Side-chain swaps in a minibinder designed against a Rhizobium DUF6894 protein

The target is a DUF6894 domain-containing protein from Rhizobium sp. BG4, possibly represented here by a single domain. Its site spans strands, helices and adjoining loops, and mixes hydrophobic side chains with many acidic ones.

Target sequence: MRYFFNVKSEAFDEIDKEGSDFPDVAAAHQEAVRSAREMVAELVLNDDRIDGMRYEIADEANEVVATVWFRDVLKLD

Starting minibinder, 89 residues: DSSLISRIERLMREIDDISVEEAIDRAQAIADSTGDPELRAFAQRKVARIRILHEKHRNSPSASRWRVFLLHQIMSLLMTLVDALRAMQ

Computed backbone of the complex, before any changes:
């Protein structure tokens, strides 16, 4: 199934026009978590804001089936 | 400079209709045209890092997710530049 990994933030969004194929939502969610960790690391290294940034994973019907908040991939107290 | 702000705002309107490579090149030109030395250095450093990340990930299985993220980063830079340039006027 094809899933779209939209990058959302408080100020604006970037829509994934290409999408990627995964067996199910759980696999797409796992990829979003892995990708978000890499992107959060880059944001931290460049003193960039994380503020409300998230993946909203949409299916081919354009329904949001999972959300991964970038802040949630960090191990914080 | 209203001319530079106008170029930035045009890129912001067009960013979803062009390739990530074109967006990077146009952001580089905007950075290079920034008059204030500190702001120019900041913008040039951001664009250079975005270009490195694009090259690093362009052929990976996650390339499409990186393209979306990098376009988001370019837009964030452009918004930061507009705010800074307006504050200098």
């Amino acid at each position: 199934m094809r899933y779209f990994f939209n990058v959302k933030s408080e100020a604006f969004d970037e829509i994934d026009k290409e999408g990627s194929d995964f067996p199910d939502v759980a696999a797409a969610h796992q990829e979003a978590v892995r990708s978000a960790r890499e992107m959060v690391a880059e944001l931290v290294l460049n003193d960039d804001r994380i503020d409300g940034m998230r993946y909203e994973i949409a299916d081919e019907a354009n329904e949001v089936v999972a959300t991964v908040w970038f802040r949630d991939v960090l191990k914080l107290d | 400079d209203s001319s530079l702000i106008s170029r930035i705002e045009r890129l912001m309107r067009e960013i979803d209709d062009i390739s990530v490579e074109e967006a990077i090149d146009r952001a580089q030109a905007i950075a290079d045209s920034t008059g204030d030395p500190e702001l120019r250095a900041f913008a040039q450093r951001k664009v250079a890092r975005i270009r490195i990340l694009h090259e690093k990930h362009r052929n990976s299985p996650s390339a499409s997710r990186w393209r979306v993220f990098l376009l988001h980063q370019i837009m964030s830079l452009l918004m930061t530049l507009v705010d800074a340039l307006r504050a200098m006027q």

All structures and effects on binding are a prediction model's presumably sensible estimates, not measurements.

Initially, binder helix 4 lies across the target's strands and helices, helix 3 meets target Glu42, Asn46 and Asp48, and helix 1 approaches target Glu14 and Lys17. Each mutant is compared with the template, meaning the best design so far. Swapped residues always belong to the binder. Because the swaps come in groups, explanations are inferences.

(1) The first mutant combines p.Pro61Glu and p.Met75Gly. Pro61, in a loop, has no persistent target contact, while Met75 in helix 4 rests against target Phe12. The modelled interface improves, and this mutant becomes the template. Glu61 finds no partner and Gly75 only grazes Phe12, but binder Met12 now reaches that ring and binder His72 hydrogen-bonds to its backbone. Removing the side chain may let the neighbors settle around Phe12.

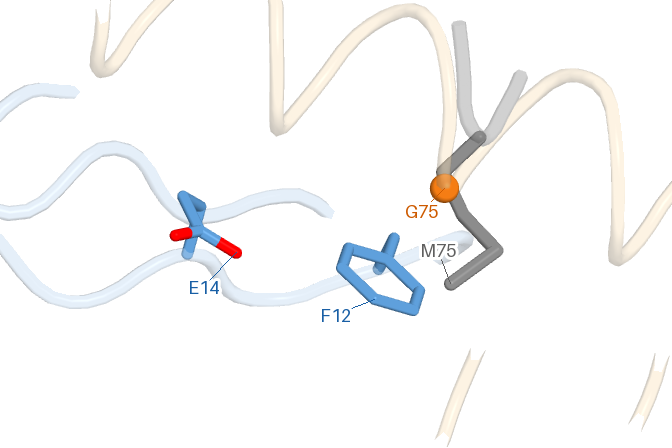
The p.Met75Gly swap beside target Phe12 and Glu14, with the old side chain gray, the new residue orange and target residues blue. Only one of the repeated predictions is pictured each time, with dashes for its possible hydrogen bonds; the text counts only contacts that most of the models share.

(2) Swaps p.Ser19Thr and p.His72Phe alter a non-contacting loop residue and a helix 4 histidine that touches target Val7, Phe12, Glu14 and Met53. The calculation disfavors the pair. Phe72 keeps this packing but cannot make the histidine's hydrogen bonds to target Ser9 and the Phe12 backbone, suggesting that the pocket suits a ring with polar atoms.

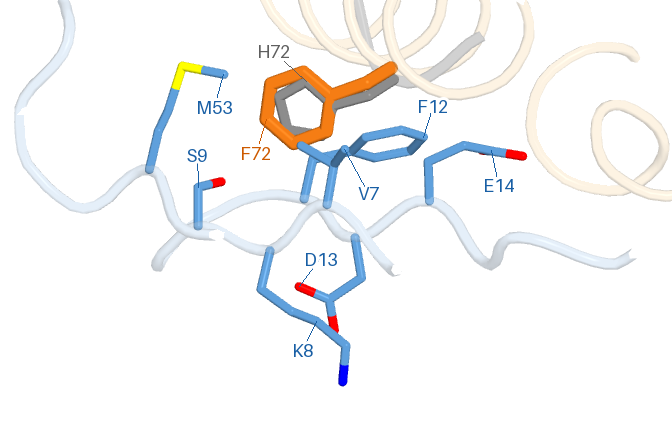
The p.His72Phe swap among target Val7, Ser9, Phe12, Glu14 and Met53.

(3) In helix 4, p.Arg67Lys accompanies p.Val68Ile. Arg67 forms a salt bridge with target Glu18, and Val68 sits against target Val7, Glu14 and Asp16. The mutant performs comparably in silico, so the template is retained. Lys67 scarcely reaches Glu18, whereas Ile68 preserves the valine's contacts, probably because it too is aliphatic and beta-branched.

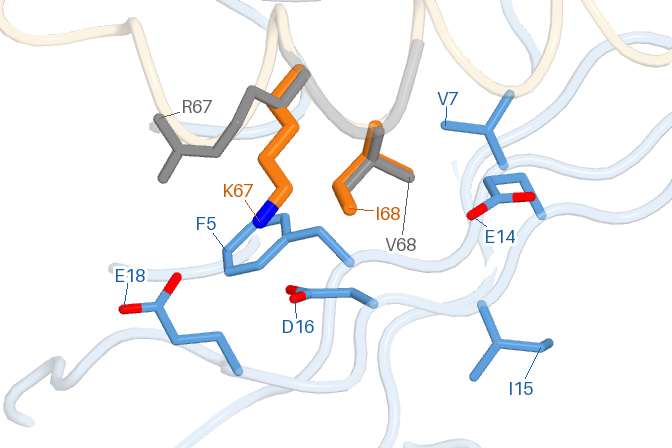
Swaps p.Val68Ile and p.Arg67Lys with target Val7, Glu14, Asp16 and Glu18.

(4) This mutant carries p.Asp16Tyr and p.Val68Asn. Binder Asp16, in helix 1, touches target Lys17 and lies near the like-charged Glu14; Val68 covers target Val7, Glu14 and Asp16. The swaps are predicted to destabilize the complex severely. Tyr16 merely brushes target Glu14, and Asn68 retains only Glu14. A polar amide is presumably a poor cover for target Val7, although the tyrosine may also contribute.

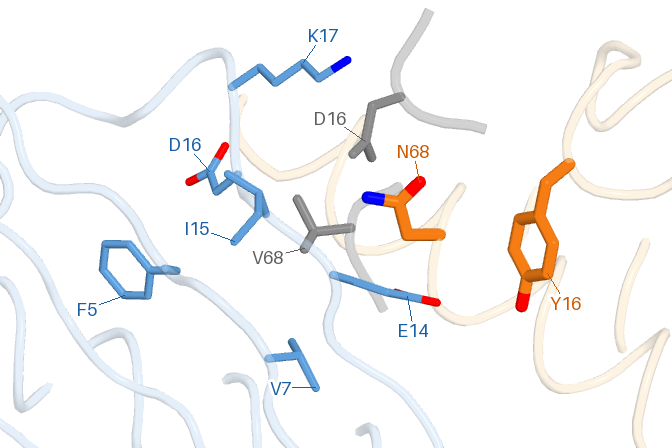
Swaps p.Val68Asn and p.Asp16Tyr near target Val7, Glu14, Asp16 and Lys17.

(5) Next come p.Leu53Phe and p.Arg65Ala. Leu53 in helix 3 contacts target Glu42. Arg65 in helix 4 lies against target Phe5, hydrogen-bonds to Ser20 and Ser35, and pairs with Glu31. The modelled interface deteriorates sharply. Phe53 adds target Met39, and Ala65 touches target Phe5 and Tyr55, but the arginine's side-chain hydrogen bonds and salt bridge vanish. That loss plausibly outweighs new polar contacts elsewhere.

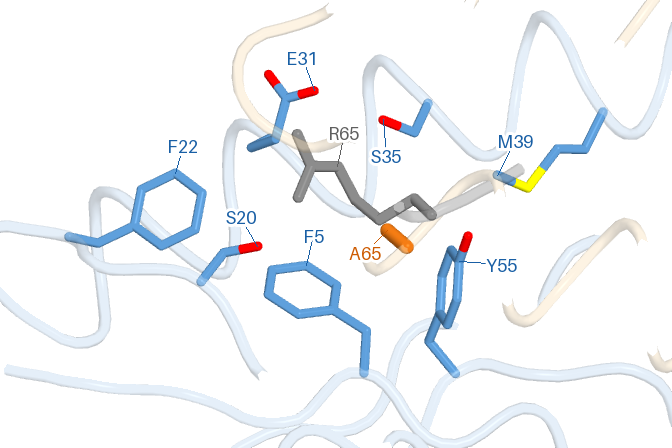
The p.Arg65Ala swap with target Phe5, Ser20, Glu31, Ser35 and Tyr55.

(6) Swaps p.Ile15Tyr, p.Arg65Lys and p.Phe69Leu are made together. Binder Ile15 touches target Phe12, Arg65 links target Ser20, Glu31 and Ser35, and Phe69 in helix 4 nestles among target Met39, Leu43 and Phe70. In silico, the mutant underperforms by a wide margin. Tyr15 still meets Phe12, but Lys65 lacks the Glu31 salt bridge and Ser35 bond, and Leu69 reaches only Met39. An underfilled hydrophobic pocket and the missing guanidinium group are both likely costs.

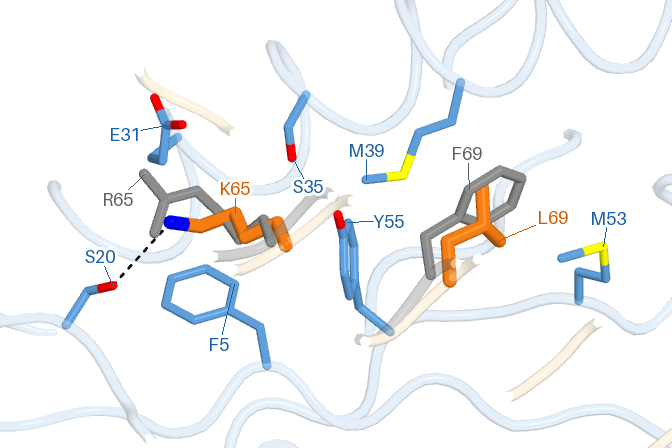
Swaps p.Arg65Lys and p.Phe69Leu facing target Phe5, Ser20, Glu31 and Met39.

(7) This mutant joins p.Lys46Arg, p.Val68Tyr and p.Ser76Trp. Lys46 in helix 3 pairs with target Asp48, Val68 covers target Val7, Glu14 and Asp16, and Ser76 in helix 4 skims target Ala11 and Phe12. It is strongly disfavored by the calculation. The binder shifts position: Arg46 bonds to target Asn46, Tyr68 keeps only Glu14, and Trp76 has no stable contact. The large rings may not fit the original arrangement.

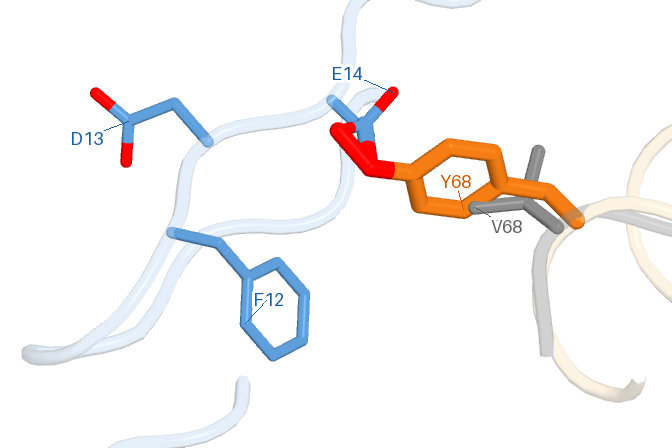
The p.Val68Tyr swap near target Phe12, Asp13 and Glu14, with the old binder superimposed on the new pose.

(8) Swaps p.Asp1Ser and p.Asp17Ser remove acids lacking steady target partners, while p.Ser64Glu replaces a helix 4 serine loosely adjoining target Asp16, Glu18 and Ser20. Predicted stability is essentially unchanged, and the template stays. Glu64 sits near the like-charged Glu18, a repulsion perhaps offset by a new salt bridge from binder Arg65 to target Asp16.

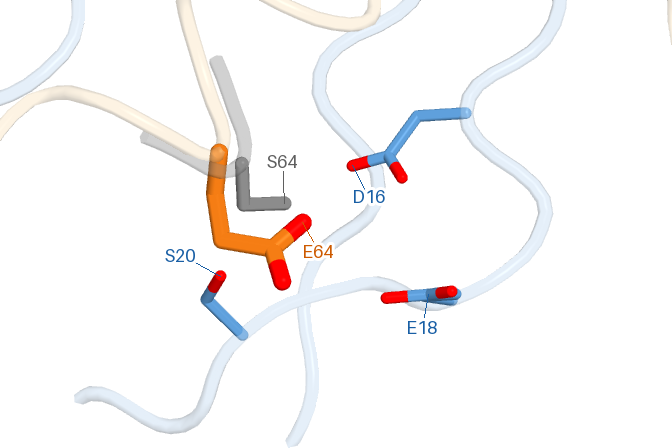
The p.Ser64Glu swap beside target Asp16, Glu18 and Ser20.

(9) Helix 4 receives p.Phe69Met and p.Gln73Phe. Phe69 contacts target Met39, Leu43 and Phe70, while Gln73 lightly touches target Leu43, Asp48 and Met53. A large destabilization of the complex is predicted. Met69 meets target Val7, Met39, Met53 and Phe70, and Phe73 takes over Leu43, so the contacts alone do not explain the result. A rigid ring at position 69 may fill the pocket better than a flexible chain.

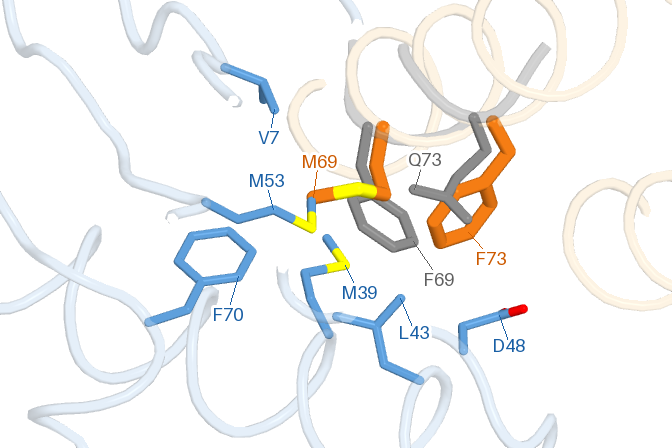
Swaps p.Phe69Met and p.Gln73Phe among target Met39, Leu43, Met53 and Phe70.

(10) Here p.Lys46Tyr replaces the salt-bridge partner of target Asp48, and p.Gly75Met restores methionine where glycine grazes target Phe12. The mutant underperforms in silico. Tyr46 offers Asp48 an uncharged hydrogen bond, and Met75 regains Phe12 while binder Met12 loses it. Either the lost charge pair or crowding around Phe12 could be responsible.

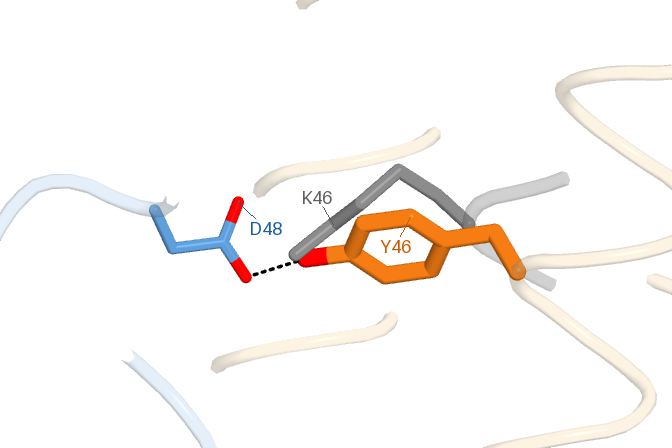
The p.Lys46Tyr swap opposite target Asp48.

(11) Swaps p.Ser64Gln and p.Gly75Ser change residues in marginal contact with the target, near its Asp16, Glu18 and Ser20 and near its Phe12, respectively. The modelled interface deteriorates. Gln64 hydrogen-bonds to target Asp16 and Ser75 to target Glu14, but binder His72 loses its bond to the Phe12 backbone. Ser75 also presses on Phe12, so even a small side chain may disturb this region.

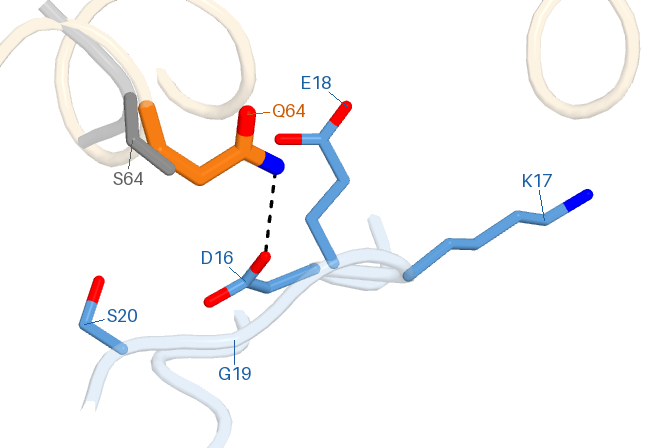
The p.Ser64Gln swap alongside target Asp16, Glu18 and Ser20.

(12) This mutant pairs p.Asp16Ser with p.Arg49Lys. Binder Asp16 adjoins target Glu14 and Lys17, while Arg49 in helix 3 forms a salt bridge with target Glu42 and touches Asn46. The calculation favors the mutant, which becomes the template. Ser16 hydrogen-bonds to Glu14 and still touches Lys17, whereas Lys49 gives up the salt bridge. Exchanging repulsion between acids for a hydrogen bond is a plausible source of the gain.

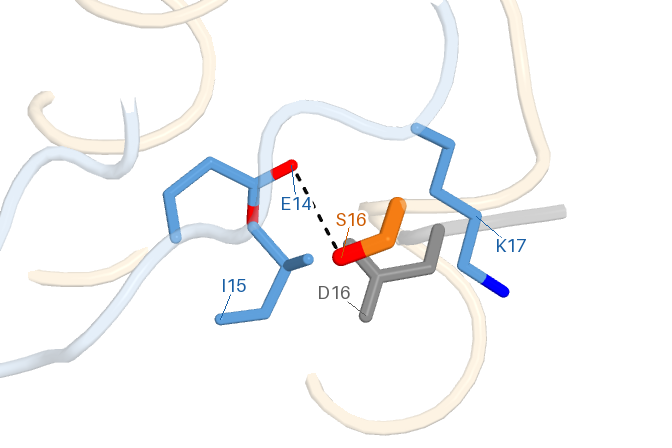
The p.Asp16Ser swap with target Glu14, Ile15 and Lys17.

(13) Swaps p.His57Arg, p.Leu71Arg and p.Ser76Glu follow. His57 in helix 3 hardly reaches target Glu42, Leu71 in helix 4 leans on target Glu14, and Ser76 skims target Ser9, Ala11 and Phe12. Together they are predicted to stabilize the complex, and all enter the template. Arg57 forms a salt bridge with target Glu38, Arg71 stays against Glu14, and Glu76 hydrogen-bonds to Ser9 while touching Ala11. The longer polar side chains seem to reach additional partners, and arginine complements the acidic surface.

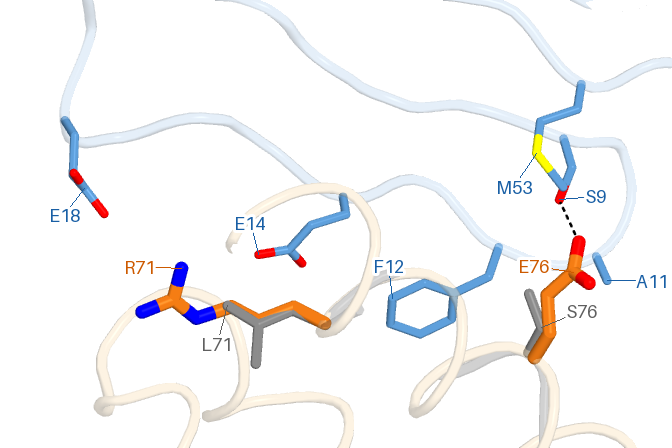
Swaps p.Ser76Glu and p.Leu71Arg near target Ser9, Ala11, Phe12 and Glu14.

(14) This mutant bears p.Asp17Glu, p.Leu53Phe and p.Val68Gln. Binder Asp17 now pairs with target Lys17, Leu53 touches target Glu42, and Val68 covers target Val7, Glu14 and Asp16. The combination is disfavored by the calculation. Glu17 and Phe53 keep the existing partners, while Gln68 hydrogen-bonds to target Asp16 and Glu18 but leaves Val7 and Glu14. Polar bonds apparently do not replace the valine's packing.

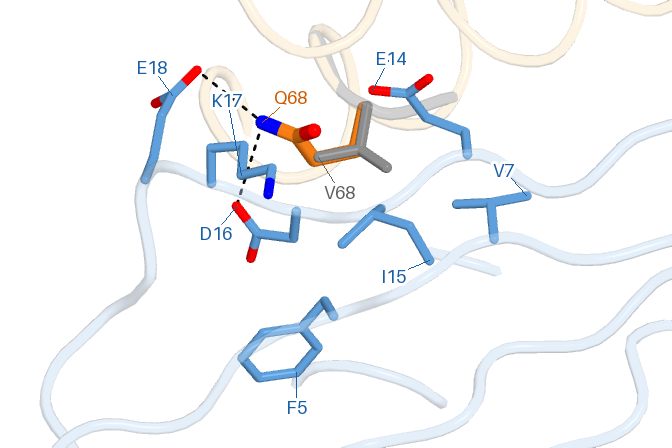
The p.Val68Gln swap among target Val7, Glu14, Asp16 and Glu18.

(15) Helix 4 takes p.Arg65Met, p.Arg71His and p.Gln73Met. Arg65 bonds to target Ser20 and Glu31 and contacts Phe5, Ser35 and Tyr55; Arg71 touches target Glu14; Gln73 brushes target Leu43, Asp48 and Met53. Destabilization of the complex is predicted. His71 keeps Glu14 and Met73 remains peripheral. Met65 lies against Phe5 and Glu31 without polar bonds, suggesting that length alone cannot substitute for arginine.

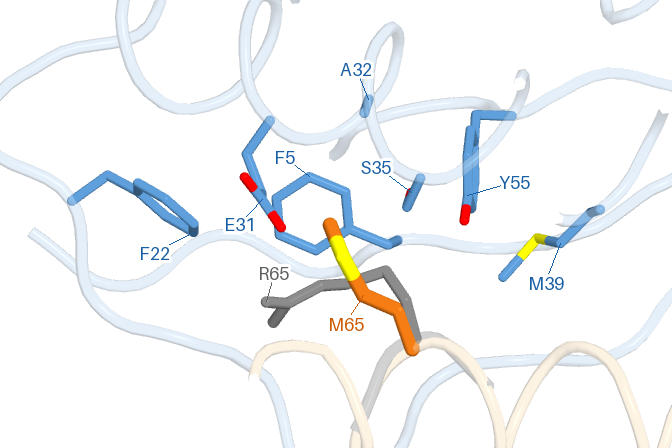
The p.Arg65Met swap facing target Phe5, Glu31, Ser35 and Tyr55.

(16) Swaps p.Ile15Arg, p.Trp66Leu and p.His72Asn are combined. Binder Ile15 and His72 both touch target Phe12, while Trp66 in helix 4 spans target Glu38, Met39 and Glu42, hydrogen-bonding to Glu38. The modelled interface deteriorates greatly. Arg15 gains a salt bridge with target Glu14, but Leu66 retains only Met39. Asn72 preserves the histidine's hydrogen bonds yet no longer packs against target Phe12 or Met53. The loss of ring surface at positions 66 and 72 probably dominates.

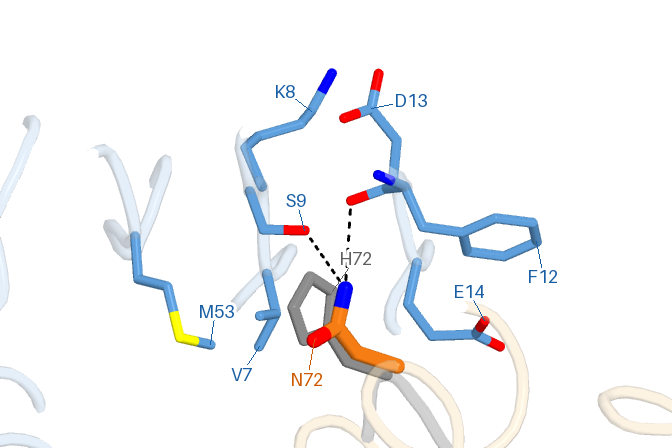
The p.His72Asn swap with target Val7, Ser9, Phe12 and Met53.

(17) In this mutant, p.Lys49Glu reverses a charge resting against target Asn46, and p.Ser62Thr alters a loop residue hydrogen-bonded to target Glu31 and Arg34. The calculation shows no clear preference, and the template is kept. Glu49 still touches Asn46 but approaches the acidic target Asp48. Thr62 bonds instead to target Glu38, and binder Glu61 pairs with Arg34, so gains and losses may cancel.

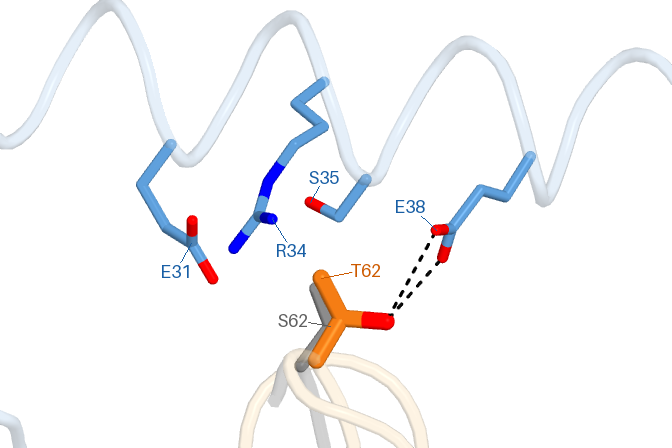
The p.Ser62Thr swap beside target Glu31, Arg34, Ser35 and Glu38.

(18) Swaps p.Arg57Leu and p.Gly75Phe replace the salt-bridge partner of target Glu38 and the glycine grazing target Phe12. The mutant underperforms heavily in silico. Leu57 makes no lasting contact, and Phe75 meets Phe12 while binder Met12 loses it. The missing charge pair and renewed crowding are both credible causes.

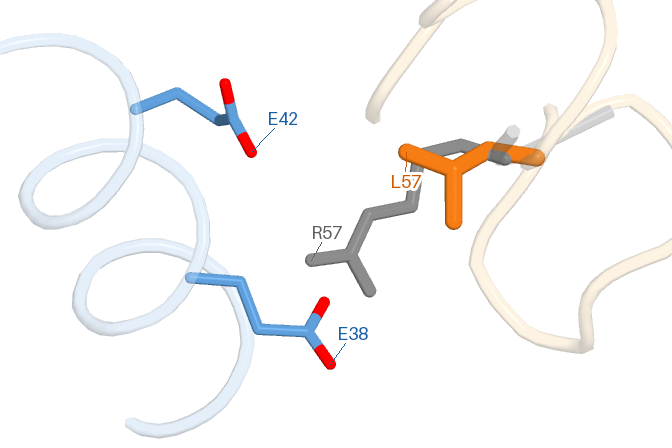
The p.Arg57Leu swap opposite target Glu38 and Glu42.

The best design overall is mutant 13, which far outperforms the starting design in silico and has a confidently predicted interface. It carries p.Asp16Ser, p.Arg49Lys, p.His57Arg, p.Pro61Glu, p.Leu71Arg, p.Met75Gly and p.Ser76Glu.

Final sequence: DSSLISRIERLMREISDISVEEAIDRAQAIADSTGDPELRAFAQRKVAKIRILHEKRRNSESASRWRVFLRHQIGELLMTLVDALRAMQ

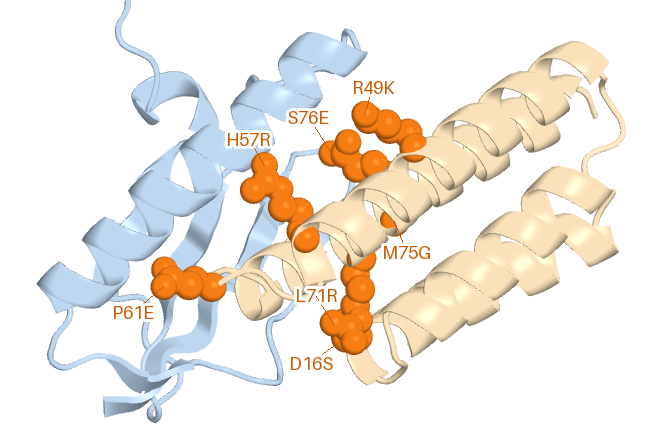
The final complex, with the target pale blue, the binder pale orange and side chains that differ from the start as orange spheres.

Although no swap is tested alone, the predictions favor an interface carried by binder helix 4. Position 65 prefers arginine, which bonds to target Ser20 and Glu31, and position 68 prefers valine or isoleucine over target Val7. Aromatic rings suit positions 66 and 69, around target Met39. Histidine at 72 combines ring packing with hydrogen bonds, whereas phenylalanine and asparagine each reproduce only part of that role. Glycine at 75 appears to leave room for binder Met12 and His72 to engage target Phe12.

Around this core, the predictions favor basic residues at binder positions 46 and 57, facing target Asp48 and Glu38, a small neutral hydrogen-bond donor at 16, and glutamate at 76 to reach target Ser9. Binder positions 49, 62 and 67 seem more tolerant. They disfavor polar or bulky residues at 68, added side chains at 75, replacement of Arg65, and removal of the core rings, even when new contacts form elsewhere.